The target is thioredoxin from Companilactobacillus.

Target sequence: MNNMKTFEDYGVKDWHEVTKEGKHIMFWHADWCPDCKFIEPKLPELEQEYSDFNWISFNRDDNMEIAQELGIMGIPSFIIIENGKEIGRLVNKDRKTKEEVETFINSVVNK

Starting nanobody, numbered sequentially along the chain: QVQLQESGGGLVQPGGSLRLSCAASGFTFSDDNMFWVRQAPEKGLEWVSVIDYITGDAYYADSVKGRFTVSRDNAKNTLYLQMNSLKPEDAAQYYCAKDQWGDIFGPGAVRGQGTQVTVSS

A model of the two together, with the target as the first chain:
């Protein structure tokens, strides 16, 4: 069920090392977050739909310094990185549907 | 202004029960996820439970599943925690909380003064 690699799986401290080449989507979440639990069952479908992106799970409680650096002001949140540069973000505390995430990703890709 | 006031703590024997209450004011209570967190002596804050404001579904930390029940009464702006089968490791200051920015442990989190639960043999 849980196919998404975590940031910790990469064995590095600096997230720039993971995202410097290619396309990546960060998914920010925490165990206590009910809005995260709402979208989590849909993530396998999203990963398959957007399989040209490397999806990376970031647990906010385990990565507080990175969350502060990136200004993660709510969860669940999504950030899209291409070749080391942020190209879009959906960052807030609001519950998000699969369709809202699709709209976000498509708006970034098709711009 | 947001205010949360916990009550219902006390001294109980192992295996006993307590019901905590949290009176809320200064915000639209029915529009927020509501949380219980606790802090034992010399330990950090620990998430205990949350009730989803949209679905009403409750979620629990593994350490309390099956023993604790969170509920809310939106007409009374009150959050409850029914604690059954209490263990010595449940002894802590219990707080209700709401997140402000999706983080119950961050600077935007709002908690009351807490209510003490003591479990002694």
């Amino acid at each position: 069920m849980n196919n998404m690699k975590t940031f910790e799986d990469y064995g590095v401290k600096d997230w720039h090392e993971v995202t410097k080449e290619g396309k990546h989507i960060m998914f920010w979440h925490a165990d206590w977050c009910p809005d995260c639990k709402f979208i989590e069952p849909k993530l396998p479908e999203l990963e398959q739909e957007y399989s040209d992106f490397n999806w990376i799970s970031f647990n906010r409680d385990d990565n507080m310094e990175i969350a502060q650096e990136l200004g993660i002001m709510g969860i669940p949140s999504f950030i899209i990185i291409e070749n080391g540069k942020e190209i879009g973000r959906l960052v807030n505390k609001d519950r998000k549907t699969k369709e809202e995430v699709e709209t976000f990703i498509n708006s970034v890709v098709n711009k | 202004q947001v205010q949360l006031q916990e009550s219902g703590g006390g001294l109980v024997q192992p295996g006993g029960s307590l019901r905590l209450s949290c009176a809320a004011s200064g915000f639209t209570f029915s529009d927020d996820n509501m949380f219980w967190v606790r802090q034992a002596p010399e330990k950090g804050l620990e998430w205990v439970s949350v009730i989803d404001y949209i679905t009403g579904d409750a979620y629990y930390a593994d350490s309390v599943k099956g023993r604790f029940t969170v509920s809310r009464d939106n007409a009374k702006n009150t959050l409850y925690l029914q604690m059954n089968s209490l263990k010595p490791e449940d002894a802590a200051q219990y707080y209700c909380a709401k997140d402000q920015w999706g983080d119950i442990f961050g600077p935007g989190a709002v908690r009351g003064q807490g209510t003490q639960v003591t479990v002694s043999s």

All structures and binding effects described here are computed predictions, not laboratory measurements.

If we make F35R, replacing a CDR1 ring that rests against the target's Trp32 and Pro34, do we lose affinity?

Result: Yes, predicted affinity falls, and the starting nanobody remains the parent sequence. The design cannot be placed reliably on the target. A charged arginine is probably a poor partner for these two largely nonpolar rings.

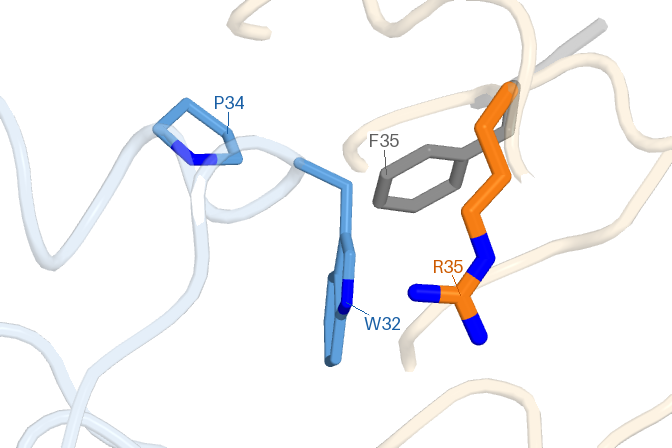
F35R beside target Trp32 and Pro34, with the old side chain gray, the new one orange and target residues blue. Here and below, any dashes link polar atoms that lie close in one sampled model; the text follows the consensus of the predictions, so the two can differ.

Asp52 in CDR2 touches target Pro34 and forms a salt bridge with target Arg95. Does the D52W design bind more tightly than the parent sequence?

Result: No; modelled binding is weaker, and no dependable pose emerges. Tryptophan cannot pair with the arginine's charge, which likely contributes.

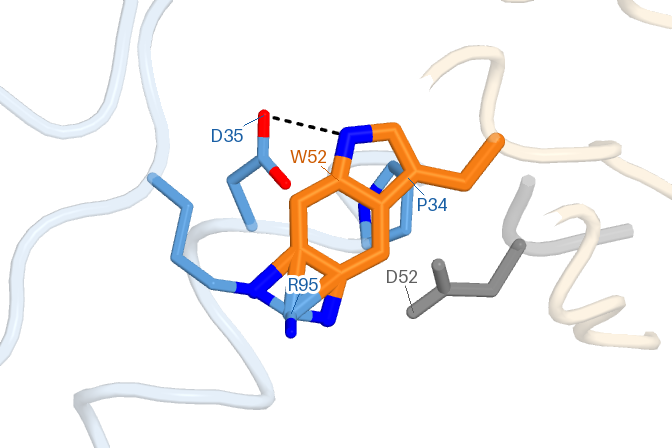
D52W with target Pro34, Asp35 and Arg95.

Is binding lost with I104L, which alters a CDR3 residue lying against the target's Trp32?

Result: No, binding is predicted to improve, and this design becomes the parent sequence. Leu104 meets the same tryptophan, so the contacts alone do not explain the gain. Moving the branch point away from the backbone may let the side chain fit the ring better.

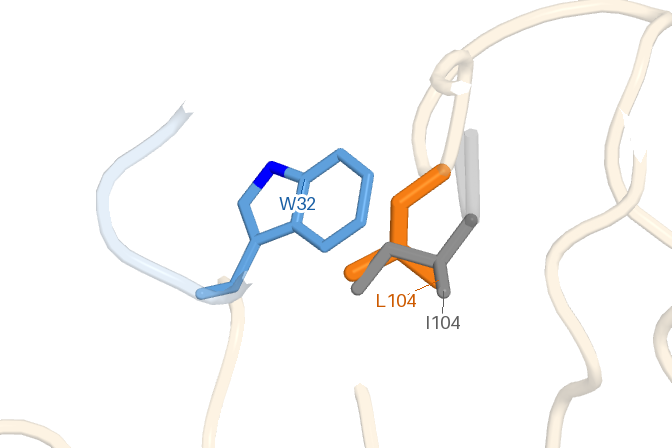
I104L with target Trp32.

If we make D99G in CDR3, where the aspartate only grazes target Trp32, do we lose affinity?

Result: Yes, computed affinity falls sharply, and the binding pose is uncertain. So light a contact hardly accounts for this. Asp99 may support the shape of CDR3, which a flexible glycine could loosen.

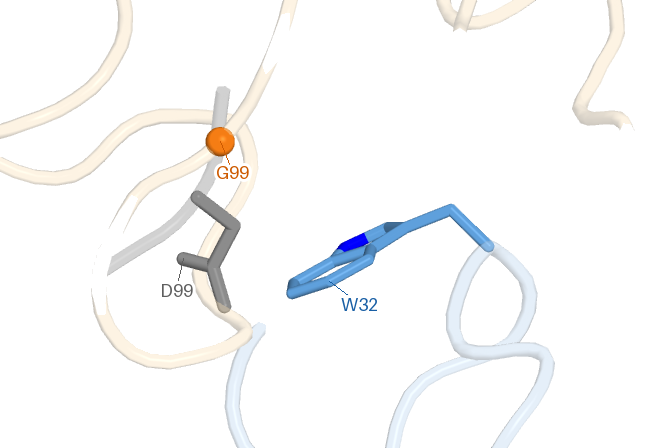
D99G with target Trp32.

Does the D52F design, which replaces the aspartate contacting target Pro34 and Arg95, bind more tightly than the parent sequence?

Result: No; predicted binding is far weaker, with no trustworthy placement on the target. Like tryptophan, phenylalanine adds bulk and removes the negative charge, suggesting that a ring cannot stand in for the salt bridge.

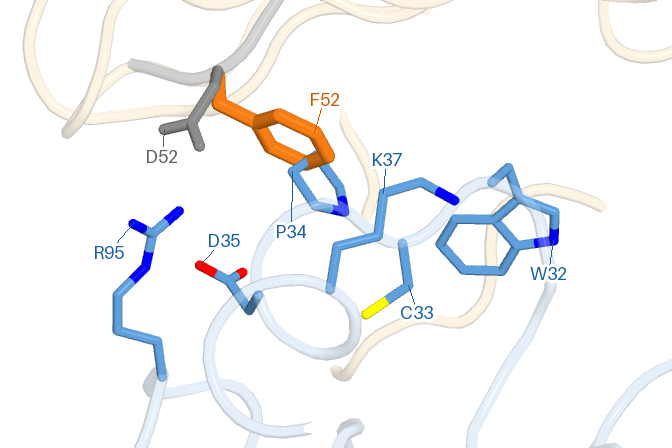
D52F laid onto the earlier design's pose, with target Trp32, Cys33, Pro34, Asp35, Lys37 and Arg95.

Tyr59 in CDR2 lies against the target's Lys37. Is binding lost with Y59W?

Result: Yes, modelled binding declines. Trp59 keeps the lysine contact and also reaches target Pro34, so added contact is no guarantee of improvement. The cause is unclear, though the larger ring may fit less comfortably.

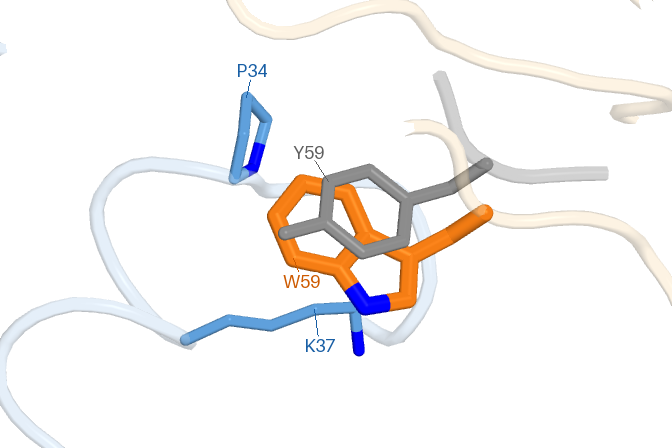
Y59W with target Pro34 and Lys37.

If we make F105L, replacing a CDR3 ring that sits against target Asp61 in the parent sequence, do we lose affinity?

Result: No, we gain a great deal of predicted affinity, and F105L joins I104L in the parent sequence. Leu105 only brushes target Trp32, Asp61 and Met64, while binder Asp103 loses its salt bridge to target Arg60. These contacts do not explain the gain; perhaps the smaller side chain lets the loop settle more easily.

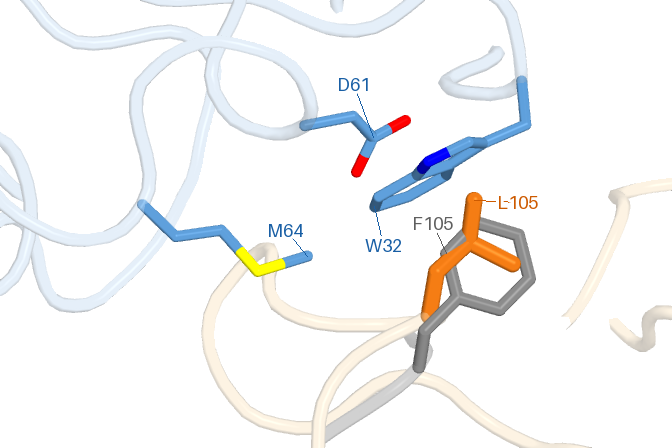
F105L with target Trp32, Asp61 and Met64.

Asn33 in CDR1 touches target Pro34 and hydrogen-bonds to target Asp35. Does the N33E design bind more tightly than the parent sequence?

Result: No; binding is expected to be weaker. Glu33 keeps the proline contact and gains a salt bridge to target Arg95, and the backbone of binder Gly102 gains a hydrogen bond to target Arg60. However, the bond to Asp35 gives way to two neighbouring negative charges, whose repulsion probably outweighs those gains.

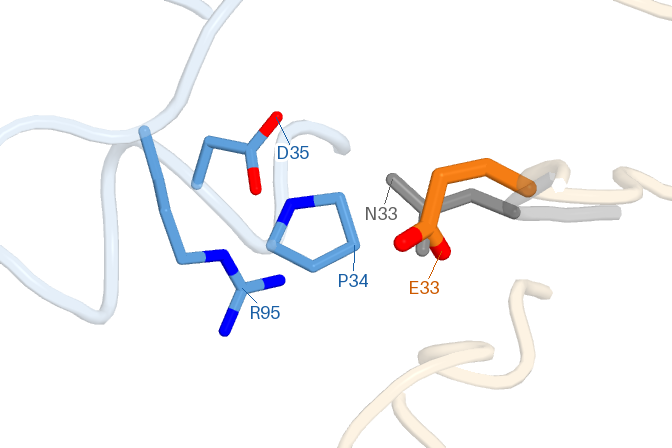
N33E with target Pro34, Asp35 and Arg95.

Is binding lost with G102W, at a CDR3 glycine in faint contact with target Trp32, Arg60, Gly74 and Ile75?

Result: Yes, computed binding declines. The nanobody shifts, and Trp102 meets target Met73, while binder Trp101 loses both that methionine and its backbone hydrogen bond to target Gly74. Binder Asp99 trades target Trp32 for a salt bridge with target Lys93, and binder Trp47 and Gln100 reach target Asp31 and Trp32, respectively. The original arrangement seems to lack room for a large side chain here.

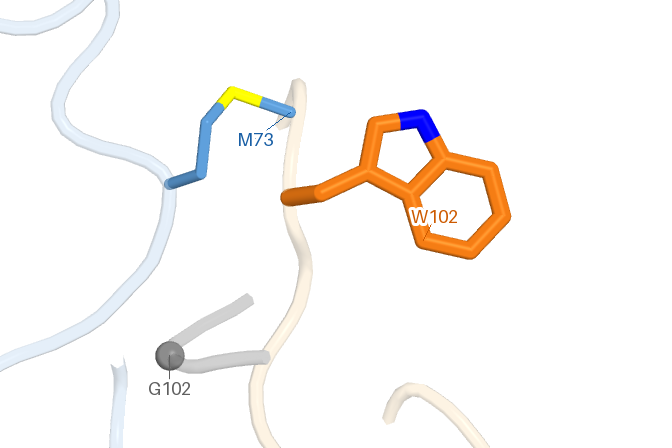
G102W with target Met73, the old binder laid onto the new pose.

If we make Y59V, shortening the side chain that leans on target Lys37, do we lose affinity?

Result: Yes, predicted affinity falls. Val59 makes no lasting contact with the target and is probably too short to reach the lysine. With tryptophan also disfavored, tyrosine appears to offer a suitable length and shape.

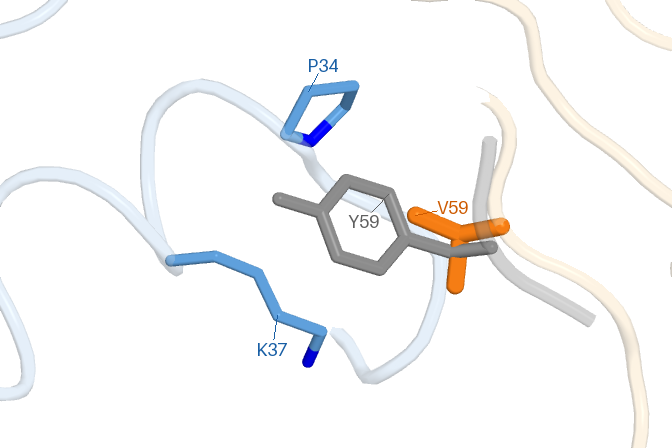
Y59V with target Pro34 and Lys37.

Trp101 in CDR3 rests against target Met73, and its backbone hydrogen-bonds to that of target Gly74. Does the W101Y design bind more tightly than the parent sequence?

Result: No, modelled binding is essentially unchanged, and the parent sequence keeps Trp101. Tyr101 preserves both interactions, and a salt bridge appears between binder Asp32 and target Lys93. Either aromatic ring seems able to cover the methionine while the backbone supplies the hydrogen bond.

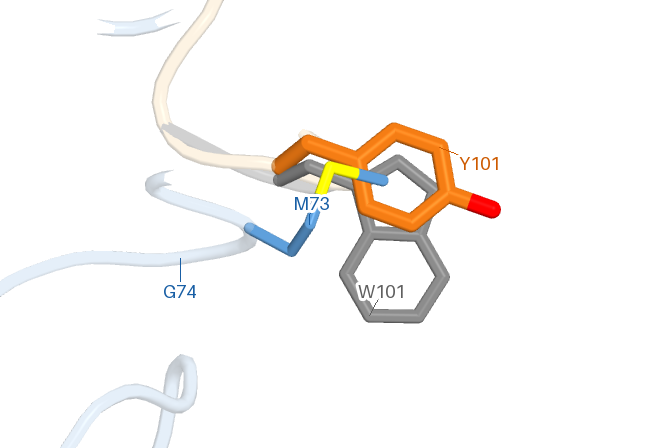
W101Y with target Met73 and Gly74.

Is binding lost with L104F, which puts a ring in place of the leucine touching target Trp32?

Result: Yes, predicted binding declines steeply. Phe104 finds no stable contact. Binder Phe35 leaves target Pro34, binder Asp99 leaves target Trp32, and binder Trp101 now touches target Gly74 without the backbone hydrogen bond. The rigid ring probably does not fit where leucine does, disturbing the surrounding interface.

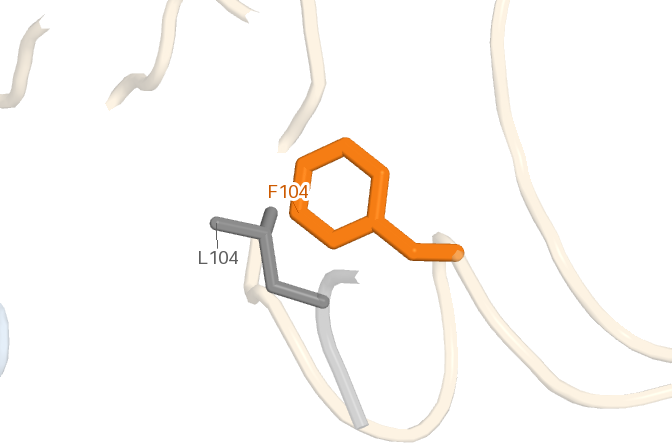
L104F, the old binder laid onto the new pose, with no target residue near enough to draw.

If we make D52P, removing the aspartate that touches target Pro34 and pairs with target Arg95, do we lose affinity?

Result: Yes, computed affinity falls a long way. Pro52 still touches Pro34, but the salt bridge is gone. Binder Asn33, Phe35 and Ile54 also lose their respective interactions with target Asp35, Pro34 and Arg95, although binder Trp47 reaches target Asp31. The missing charge is again a likely cause, and proline may also distort CDR2.

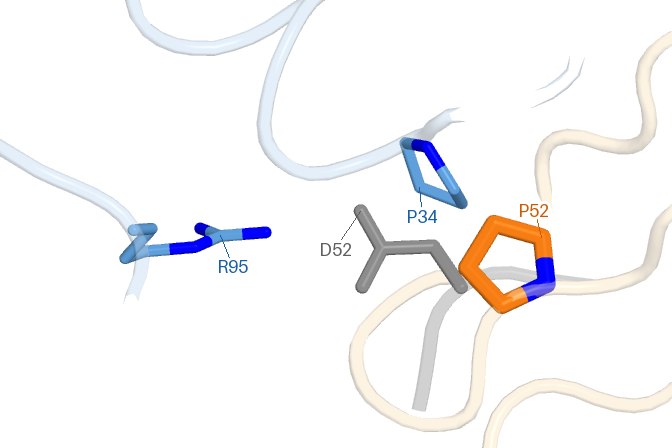
D52P with target Pro34 and Arg95.

Does the G102H design, which replaces the glycine skimming target Trp32, Arg60, Gly74 and Ile75, bind more tightly than the parent sequence?

Result: No; predicted binding is weaker. The pose moves, and His102 has no consistent partner. Binder Gln100 gains contact with target Trp32 and a hydrogen bond to the backbone of target Ile75. Meanwhile, binder Phe35 and Asp99 lose target Pro34 and Trp32, respectively, and the backbone bond to target Gly74 breaks. As with tryptophan, crowding is the likely reason.

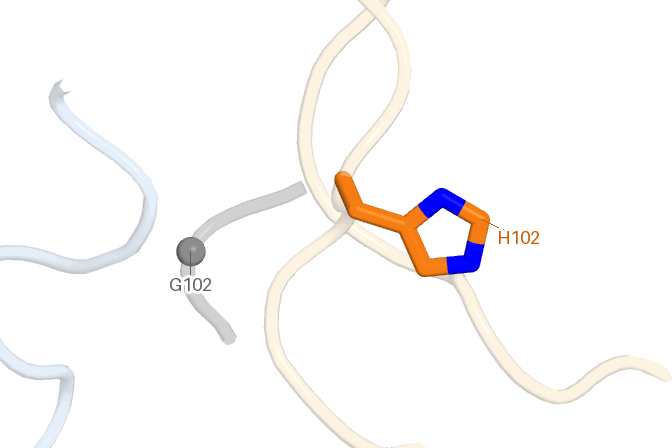
G102H, the old binder laid onto the new pose, with no target residue close enough to show.

Is binding lost with N33W, at the asparagine that touches target Pro34 and hydrogen-bonds to target Asp35?

Result: Yes, modelled binding declines greatly. Trp33 touches both residues but lacks the hydrogen bond, and binder Phe35 and Ile54 separate from target Pro34 and Arg95, respectively. Target Arg60 gains a hydrogen bond to the backbone of binder Gly102 and a salt bridge with binder Asp103. These apparently cannot offset the lost bond and a ring bulky enough to displace its neighbours.

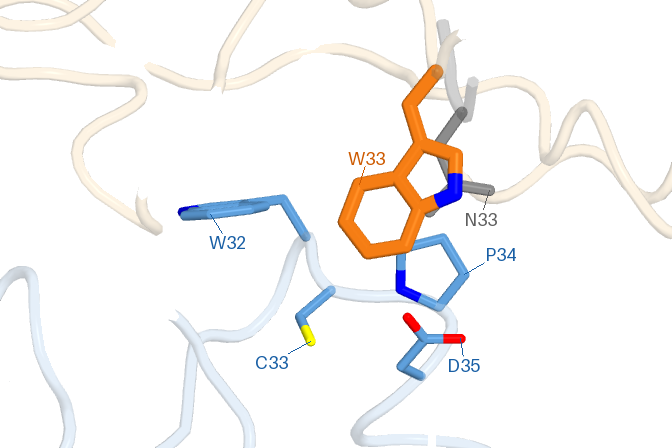
N33W with target Trp32, Cys33, Pro34 and Asp35.

If we make N33H, changing that same partner of target Pro34 and Asp35, do we lose affinity?

Result: No, we gain predicted affinity, and N33H enters the parent sequence. His33 keeps the proline contact and the hydrogen bond, and now also fits against Asp35. Histidine probably adds contact surface without glutamate's negative charge or tryptophan's bulk.

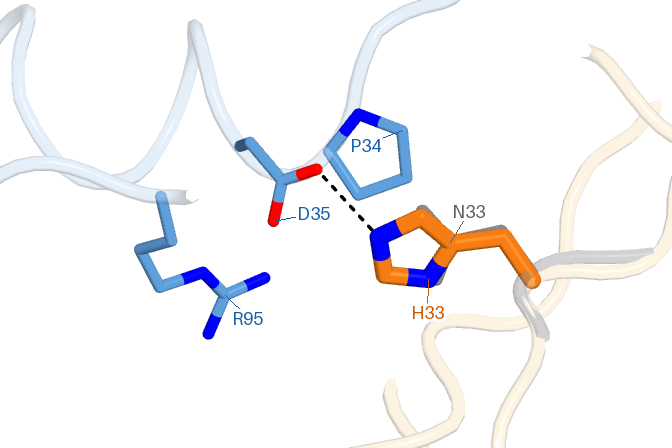
N33H with target Pro34, Asp35 and Arg95.

Which design comes out best overall?

The design carrying N33H, I104L and F105L is predicted to bind far better than the starting nanobody, and its interface is modelled with confidence.

Final sequence: QVQLQESGGGLVQPGGSLRLSCAASGFTFSDDHMFWVRQAPEKGLEWVSVIDYITGDAYYADSVKGRFTVSRDNAKNTLYLQMNSLKPEDAAQYYCAKDQWGDLLGPGAVRGQGTQVTVSS

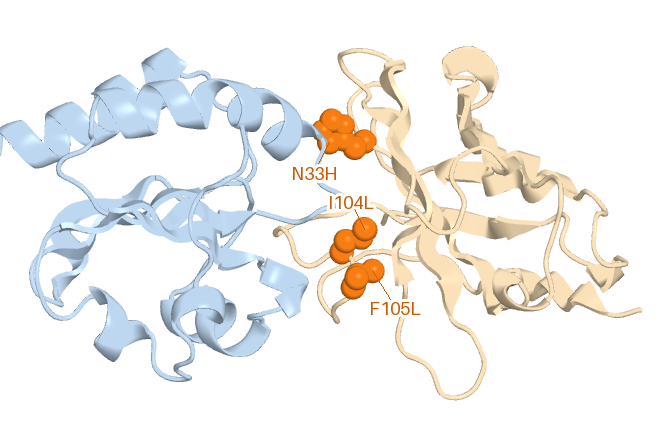
The whole final complex, with the target pale blue, the binder pale orange and the side chains that differ from the start as orange spheres.

What does this target want from a binder?

The predictions favor close, largely nonpolar cover for target Trp32 and Pro34. Binder Phe35, Trp47, Asp99 and Leu104 surround the tryptophan, while binder His33, Val50 and Asp52 meet the proline. Position 104 prefers leucine to isoleucine and strongly disfavors phenylalanine. At position 105, beside target Asp61, leucine also does much better than phenylalanine.

Around this core, the predictions favor matched polar partners. Position 33 suits a moderately sized hydrogen-bond donor for target Asp35, with histidine the best of those tried. Position 52 suits aspartate, which pairs with target Arg95 while binder Ile54 lies alongside. Binder Asp103 pairs with target Arg60 in the final model, though that bridge comes and goes among the designs. Tyrosine is preferred at position 59 against target Lys37, and either tryptophan or tyrosine serves at 101, covering target Met73 and keeping the backbone bond to target Gly74.

The predictions argue against arginine at binder position 35, negative charge or a very large ring at 33, aromatic residues or proline at 52, glycine at 99, and bulky replacements for Gly102. Those last two positions show that a residue can matter even when its direct contact with the target is light.